A nanobody at this site has to grip a surface of mixed chemistry: a helical stretch, neighbouring loops and part of a sheet, where greasy side chains sit among small polar ones and exposed backbone. Covering the nonpolar parts pays, but burying a polar group without a partner costs.

The target is an SRPBCC domain-containing protein from Bacillales, possibly just one domain of it: MLVPDIKHHVTLHAPIQQVWETVATSAGLVSWLMPNTFVQELGARFTMQSSPRGNWDGTIECEVVKLEAPNLLAFTWEGGGLTNLLVTIELTEQDGKTDVSLVHSGWTESTKAIRDMLDHGWVHHCFPRLAAQVEAS

The starting nanobody is: QVQLQESGGGLVQPGGSLRLSCAASGSISSDYFMGWYRQAPGKQREPVAISFPDGGTTYAEPVKGRFTISRDNAQNKVYLQMNSLKPEDTAVYYCWLLELDKWSLSWGQGTQVTVSS

Predicted complex (target, then binder):
Amino acid sequence: MLVPDIKHHVTLHAPIQQVWETVATSAGLVSWLMPNTFVQELGARFTMQSSPRGNWDGTIECEVVKLEAPNLLAFTWEGGGLTNLLVTIELTEQDGKTDVSLVHSGWTESTKAIRDMLDHGWVHHCFPRLAAQVEAS
Amino acid sequence: QVQLQESGGGLVQPGGSLRLSCAASGSISSDYFMGWYRQAPGKQREPVAISFPDGGTTYAEPVKGRFTISRDNAQNKVYLQMNSLKPEDTAVYYCWLLELDKWSLSWGQGTQVTVSS
């Protein structure tokens, strides 16, 4: 049985270039997602740092696999027992507002508990921080 | 709130070394990341090094093996030892601190590093 992707859609009251700078730069990402060494370059490898857990040091290894500024960023996600995961962020603009689509894919039955924990983190921590960051006048 | 003050920047020849310091003051929560970003003229601010609350570290690829971040938790200071400096390292270096309990991100005002013959 397939385990569904994490999927979220949010409309942010900010222009697409401002949202893009927040979702697709290292300084932007640290403000809402995680400390990181992100580089906005197709094929670049970078890390994100979460809290350590058990024997895992909290490091998430990533690679940029899609990049079409200001509309599309996708990067891989590996660490903490997780492999073959992908985060895809798509932005579209409508009348000065930005629609954000996030898909975090690649989950299996063995990783479902972690999927559900990360889904909660996206909804209750990350997206509220992202909205606050870009919608602060 | 948290205030950050960098020091130690300057002019150095290629191949030289510098040590940057950053002191955090104010009301600081118990768990926080500290680290360094840099920004060259006309470029985006880019990561350099991260010091974790538990003592771990990570580095951006261009500086691995040449730069070392270290931390004094008793004084709430972070240091960046920069060896084998290259002209490409020329930038304003910014200290940052992220408090985990409230996700509060603070930036210093920056210190200039210029690597030139």

Residues are numbered sequentially along each chain, not by an antibody scheme. Every structure and outcome here is a computed prediction, untested by experiment. Each mutant is built on and compared with the incumbent, the best design so far.

## Phe33 to Leu

Q: The binder's Phe33, in CDR1, packs against the target's Pro35 and Gln49. Does changing phenylalanine 33 to leucine hurt or help binding?

A: It is predicted to hurt badly, and no reliable pose emerges. Leucine is still greasy, so the ring's size or flat face probably matters.

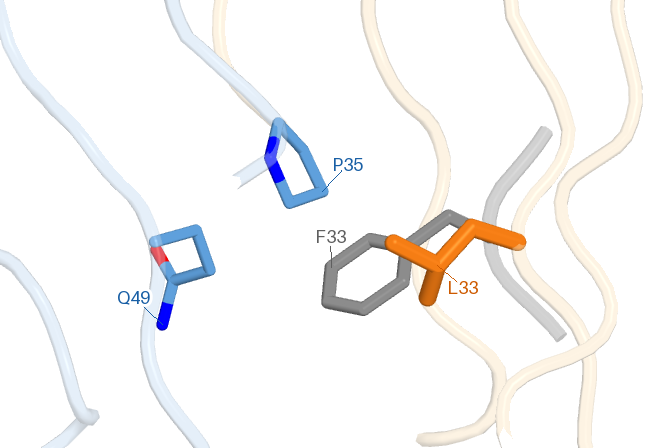
Phenylalanine 33 to leucine, with the old side chain in gray, the new one in orange and the target's Pro35 and Gln49 in blue. Only one of the repeated predictions is pictured each time, with dashes for its possible hydrogen bonds; only those that persist from model to model count as bonds in the text.

## Thr58 to Pro

Q: In CDR2, the binder's Thr58 grazes the target's Thr37 and Thr47. What is the expected outcome of threonine 58 to proline?

A: Probably much diminished binding, with no trustworthy placement of the nanobody. Such light contacts hardly explain the loss, but proline lacks a backbone NH and may distort the binder locally.

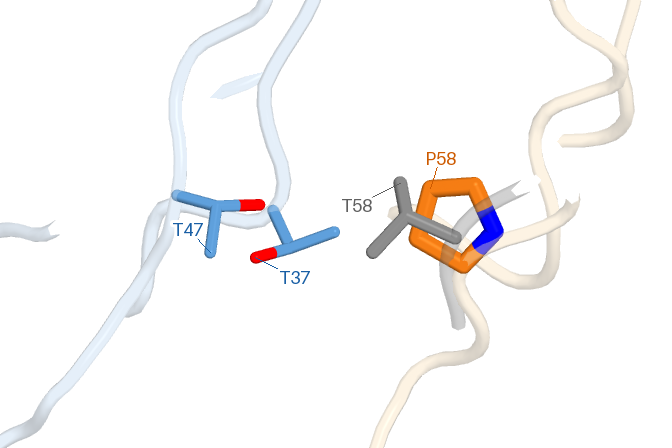
Threonine 58 to proline, near the target's Thr37 and Thr47.

## Leu105 to Asp

Q: The binder's Leu105, in CDR3, rests on the target's helical Val30 and Ser31. Claim: leucine 105 to aspartate makes a better binder. Agree or disagree?

A: Disagree; it is predicted to bind far worse, and its pose is uncertain. Pressing a charge against valine likely costs hydration while sacrificing nonpolar packing.

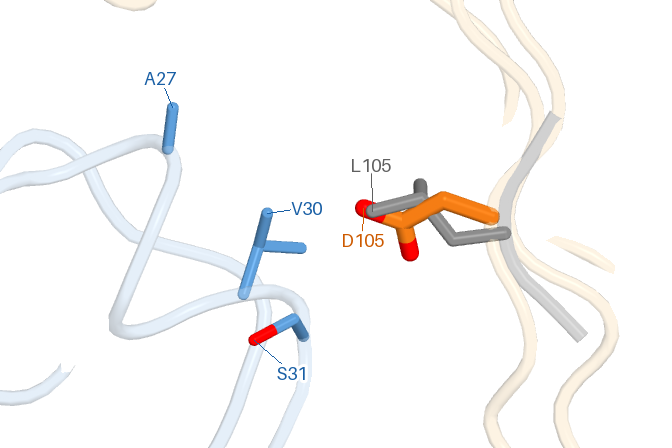
Leucine 105 to aspartate, laid onto the earlier design's pose beside the target's Ala27, Val30 and Ser31.

## Phe33 to Gln

Q: The binder's Phe33 lies against the target's Pro35 and Gln49. Would phenylalanine 33 to glutamine bind more weakly or more strongly?

A: Much more weakly, the prediction says, with no dependable pose. An amide could in principle pair with Gln49, but it seems a poor substitute for a ring against proline.

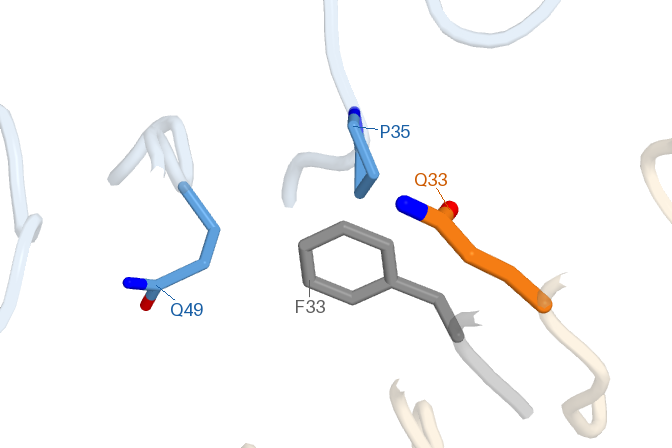
Phenylalanine 33 to glutamine, with the target's Pro35 and Gln49.

## Leu105 to Arg

Q: The binder's Leu105 covers the target's Val30 and Ser31. If we change leucine 105 to arginine, is the result a stronger or weaker binder?

A: Far weaker, as modelled, and the complex is poorly defined. With both signs of charge failing, this spot appears to want a nonpolar side chain.

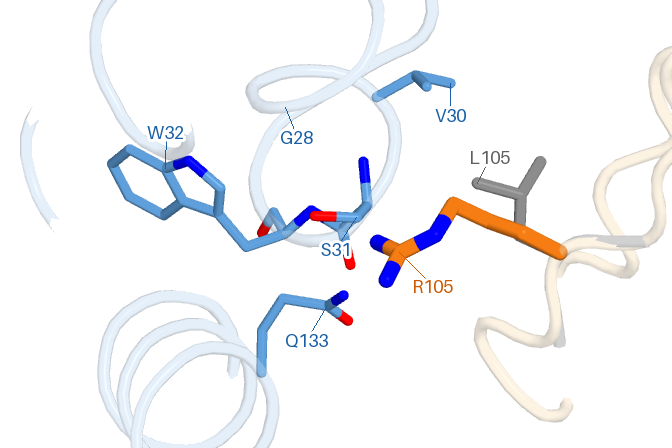
Leucine 105 to arginine, laid onto the earlier design's pose near the target's Val30, Ser31, Trp32 and Gln133.

## Leu98 to Phe

Q: The binder's Leu98, in CDR3, touches the target's Pro35. Suppose we change leucine 98 to phenylalanine: what happens to binding?

A: Predicted binding drops sharply, and no convincing pose is found. The binder's Phe33, Ile50, Trp96 and Trp103 also surround this proline, so another ring may be a poor fit.

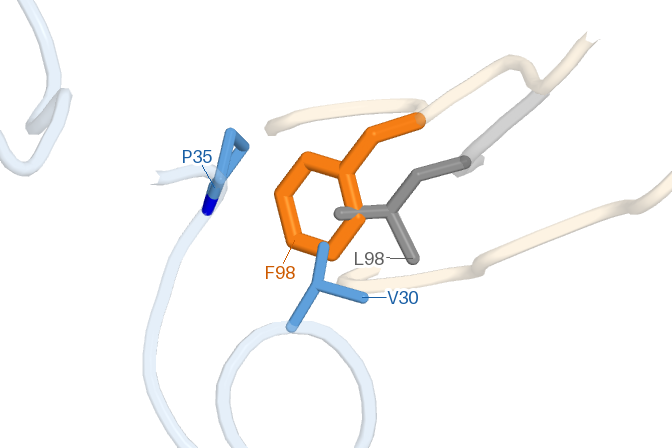
Leucine 98 to phenylalanine, near the target's Val30 and Pro35.

## Lys102 to Gly

Q: The binder's Lys102, in CDR3, has no consistent contact with the target. Does lysine 102 to glycine hurt or help?

A: It helps predicted binding, and this mutant becomes the incumbent. Glycine makes no lasting contact either, so contacts don't explain the gain. Its backbone freedom may let the loop settle more comfortably.

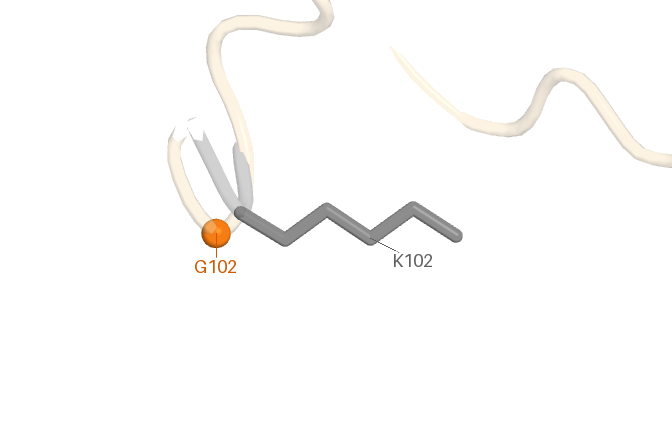
Lysine 102 to glycine, with no target residue close enough to be drawn.

## Phe33 to Asp

Q: The binder's Phe33 sits on the target's Pro35 and Gln49. What should we expect from phenylalanine 33 to aspartate?

A: Greatly diminished binding is predicted, without a credible pose. Aspartate removes the ring and presumably brings an unpaired charge to a nonpolar patch.

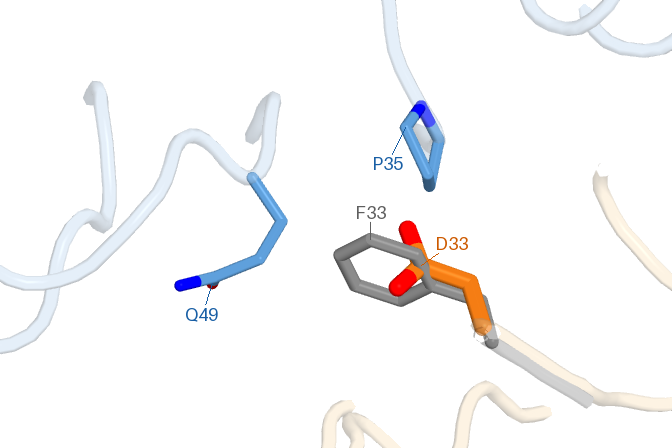
Phenylalanine 33 to aspartate, laid onto the earlier design's pose by the target's Pro35 and Gln49.

## Trp103 to Tyr

Q: The binder's Trp103, in CDR3, hydrogen-bonds to the target backbone at Val30 and Ser31 and packs against Met34, Pro35 and Arg129. Claim: tryptophan 103 to tyrosine beats the incumbent. Agree or disagree?

A: Agree; it is predicted to bind better and is carried forward. Tyr103 hydrogen-bonds to the target backbone at Val30 and Met34 and nestles against Val30, Ser31, Trp32 and Arg129. The binder's Tyr37 also gains contact with the target's Val30. A slimmer ring with a hydroxyl at its tip seems to suit the exposed backbone here.

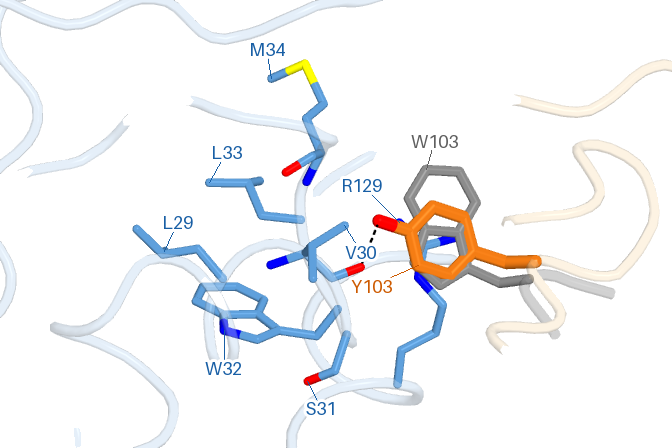
Tryptophan 103 to tyrosine, among the target's Val30, Ser31, Trp32, Met34 and Arg129.

## Phe52 to Asn

Q: The binder's Phe52, in CDR2, leans on the target's Gln49. Would phenylalanine 52 to asparagine bind more weakly or more strongly?

A: More strongly, by prediction, giving a new incumbent. Asn52 only brushes the target's Gln49 and Asp57, but the binder's Thr58 now hydrogen-bonds to Gln49. Removing the ring may free that glutamine for a polar partner.

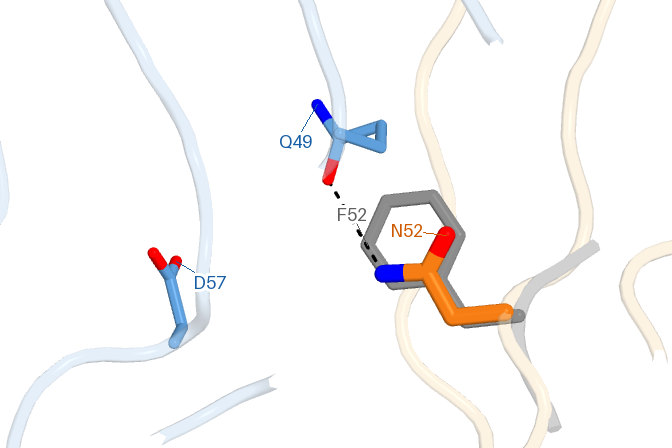
Phenylalanine 52 to asparagine, near the target's Gln49 and Asp57.

## Phe33 to Thr

Q: The binder's Phe33 still meets the target's Pro35 and Gln49. Does phenylalanine 33 to threonine give a stronger or weaker binder?

A: A far weaker one, as computed. Thr33 keeps Gln49 but loses Pro35, and the pose shifts. The binder's Tyr37 trades its hydrogen bond to the target backbone at Ser26 for one at Asn36 and leaves Ala27, while the binder's Ile50 comes off Pro35. New contacts with the target's Ser51 and Pro52 don't compensate. The ring probably helps seat the whole nanobody.

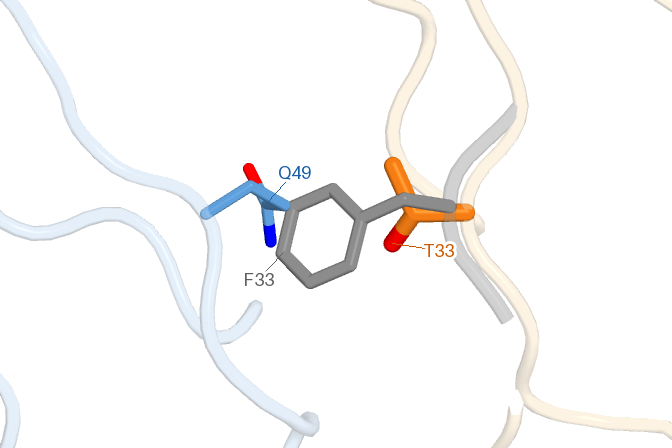
Phenylalanine 33 to threonine near the target's Gln49, with the old binder laid onto the new pose.

## Thr58 to Tyr

Q: The binder's Thr58 hydrogen-bonds to the target's Gln49. What happens to binding if we change threonine 58 to tyrosine?

A: Predicted binding falls steeply. Tyr58 packs against Gln49 and hydrogen-bonds to the target's Thr59 instead. A small hydroxyl-bearing residue seems to suit this strand surface better than a bulky one.

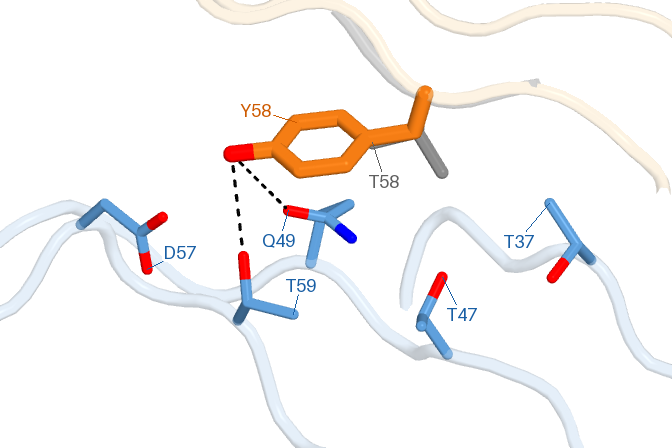
Threonine 58 to tyrosine, with the target's Thr47, Gln49, Asp57 and Thr59.

## Leu98 to Phe in a new background

Q: The binder's Leu98 still touches the target's Pro35, but the incumbent now carries Gly102, Tyr103 and Asn52. Does leucine 98 to phenylalanine hurt or help here?

A: Again it is predicted to hurt badly. Phe98 does reach Pro35, and the backbone of the binder's Tyr103 gains a hydrogen bond to the target's Arg129. The contacts don't account for the loss, though crowding remains plausible.

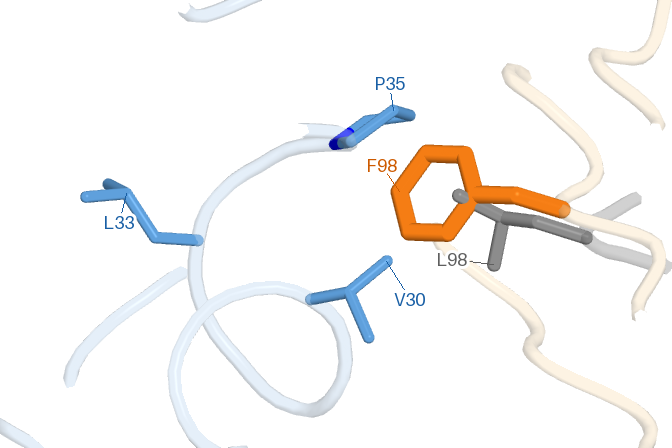
Leucine 98 to phenylalanine, beside the target's Val30, Leu33 and Pro35.

## Asp54 to Ser

Q: The binder's Asp54, in CDR2, rests against the target's loop residue Pro52. What is the expected outcome of aspartate 54 to serine?

A: Probably unchanged binding, so the incumbent stays. Ser54 only skims Pro52, while the binder's Thr58 adds packing against the target's Gln49. The negative charge seems dispensable.

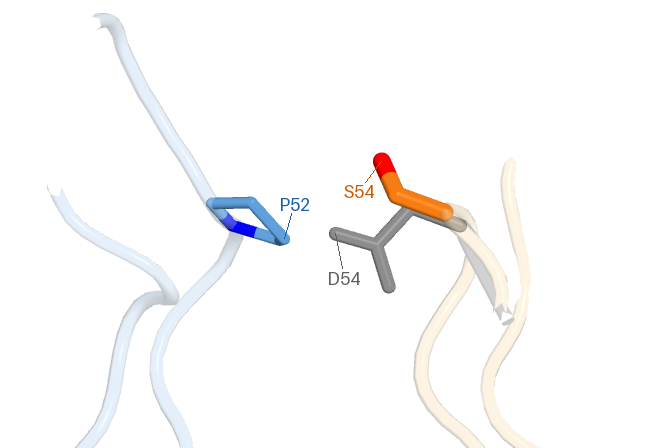
Aspartate 54 to serine, next to the target's Pro52.

## Leu100 to Ile

Q: The binder's Leu100, in CDR3, just reaches the target's Ser51. Claim: leucine 100 to isoleucine makes a better binder. Agree or disagree?

A: Disagree; predicted binding is about equal, and the mutation is not kept. Ile100 touches Ser51 just as lightly, and the binder's Tyr103 picks up the target's Leu33. Branching probably matters little at so marginal a contact.

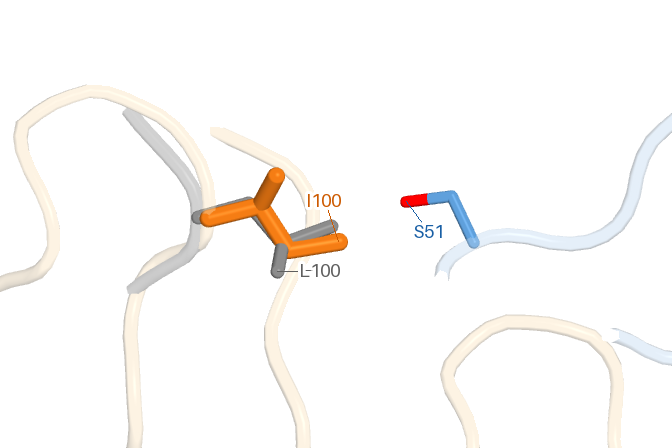
Leucine 100 to isoleucine, near the target's Ser51.

## Tyr103 to Phe

Q: The binder's Tyr103 hydrogen-bonds to the target backbone at Val30 and Met34 and packs against Val30, Ser31, Trp32 and Arg129. Would tyrosine 103 to phenylalanine bind more weakly or more strongly?

A: More weakly, according to the prediction. Phe103 lies against the target's Ser31, Trp32, Leu33 and Arg129, but the hydrogen bonds and the packing on Val30 are gone. Only the hydroxyl differs, which suggests it is what anchors the ring.

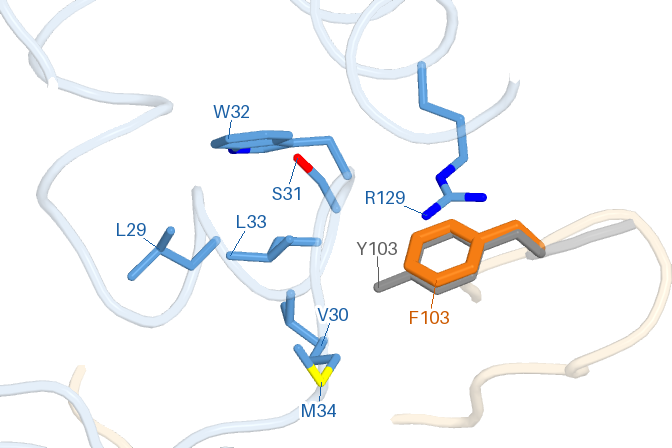
Tyrosine 103 to phenylalanine, among the target's Val30, Ser31, Trp32, Leu33, Met34 and Arg129.

## Asp54 to Leu

Q: The binder's Asp54 contacts the target's Pro52. Does aspartate 54 to leucine give a stronger or weaker binder?

A: Neither; modelled binding is comparable, and the incumbent remains. Leu54 packs against Pro52, as does the binder's Asn52 now, and the binder's Thr58 packs against the target's Gln49. With charged, polar and greasy residues faring alike, this position is probably peripheral.

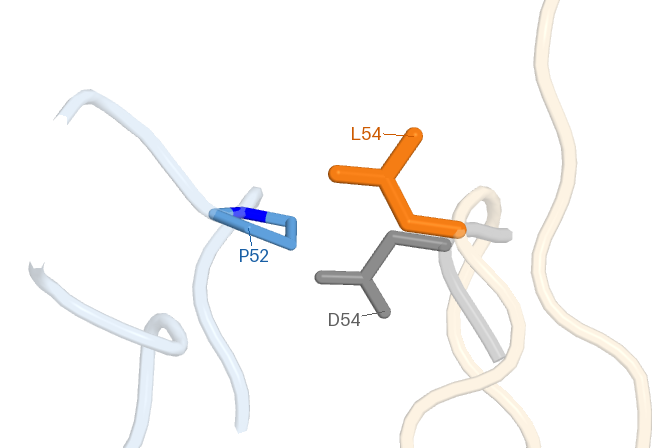
Aspartate 54 to leucine, beside the target's Pro52.

## What this target wants

The best design overall carries lysine 102 to glycine, tryptophan 103 to tyrosine and phenylalanine 52 to asparagine. It is predicted to bind far better than the start, with a confidently modelled interface.

Its sequence is: QVQLQESGGGLVQPGGSLRLSCAASGSISSDYFMGWYRQAPGKQREPVAISNPDGGTTYAEPVKGRFTISRDNAQNKVYLQMNSLKPEDTAVYYCWLLELDGYSLSWGQGTQVTVSS

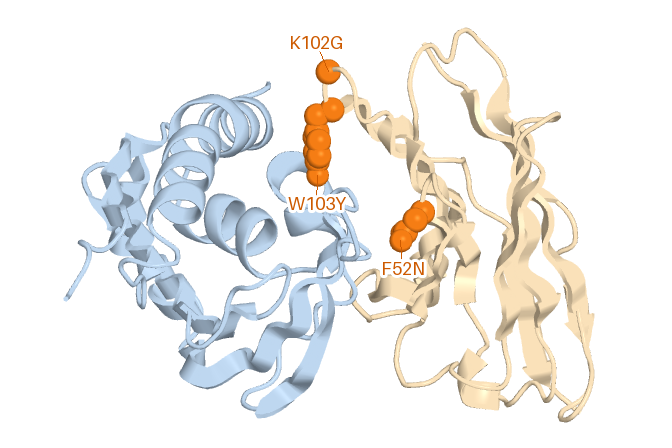
The whole final complex, with the target in pale blue, the binder in pale orange and the side chains that differ from the start as orange spheres.

The predictions favor a close nonpolar fit around the target's Pro35, supplied by the binder's Phe33, Ile50, Trp96 and Leu98. Keep the ring at 33, where every replacement tried fares far worse, and prefer leucine to phenylalanine at 98.

Along the target's helix, they favor uncharged, greasy Leu105 on the binder and a hydrogen-bonding ring at 103, with tyrosine ahead of tryptophan and phenylalanine. The binder's framework contributes too, though it is never varied: Tyr37 hydrogen-bonds to the target's Ser26, and Pro47 rests on the target's Ser26 and Thr37.

Near the target's Gln49, small polar residues come out ahead, namely the binder's Asn52 and Thr58. Avoid phenylalanine at 52 and proline or tyrosine at 58. Binder positions 54 and 100 tolerate the changes tried, while glycine is favored over lysine at 102 despite making no steady contact with the target.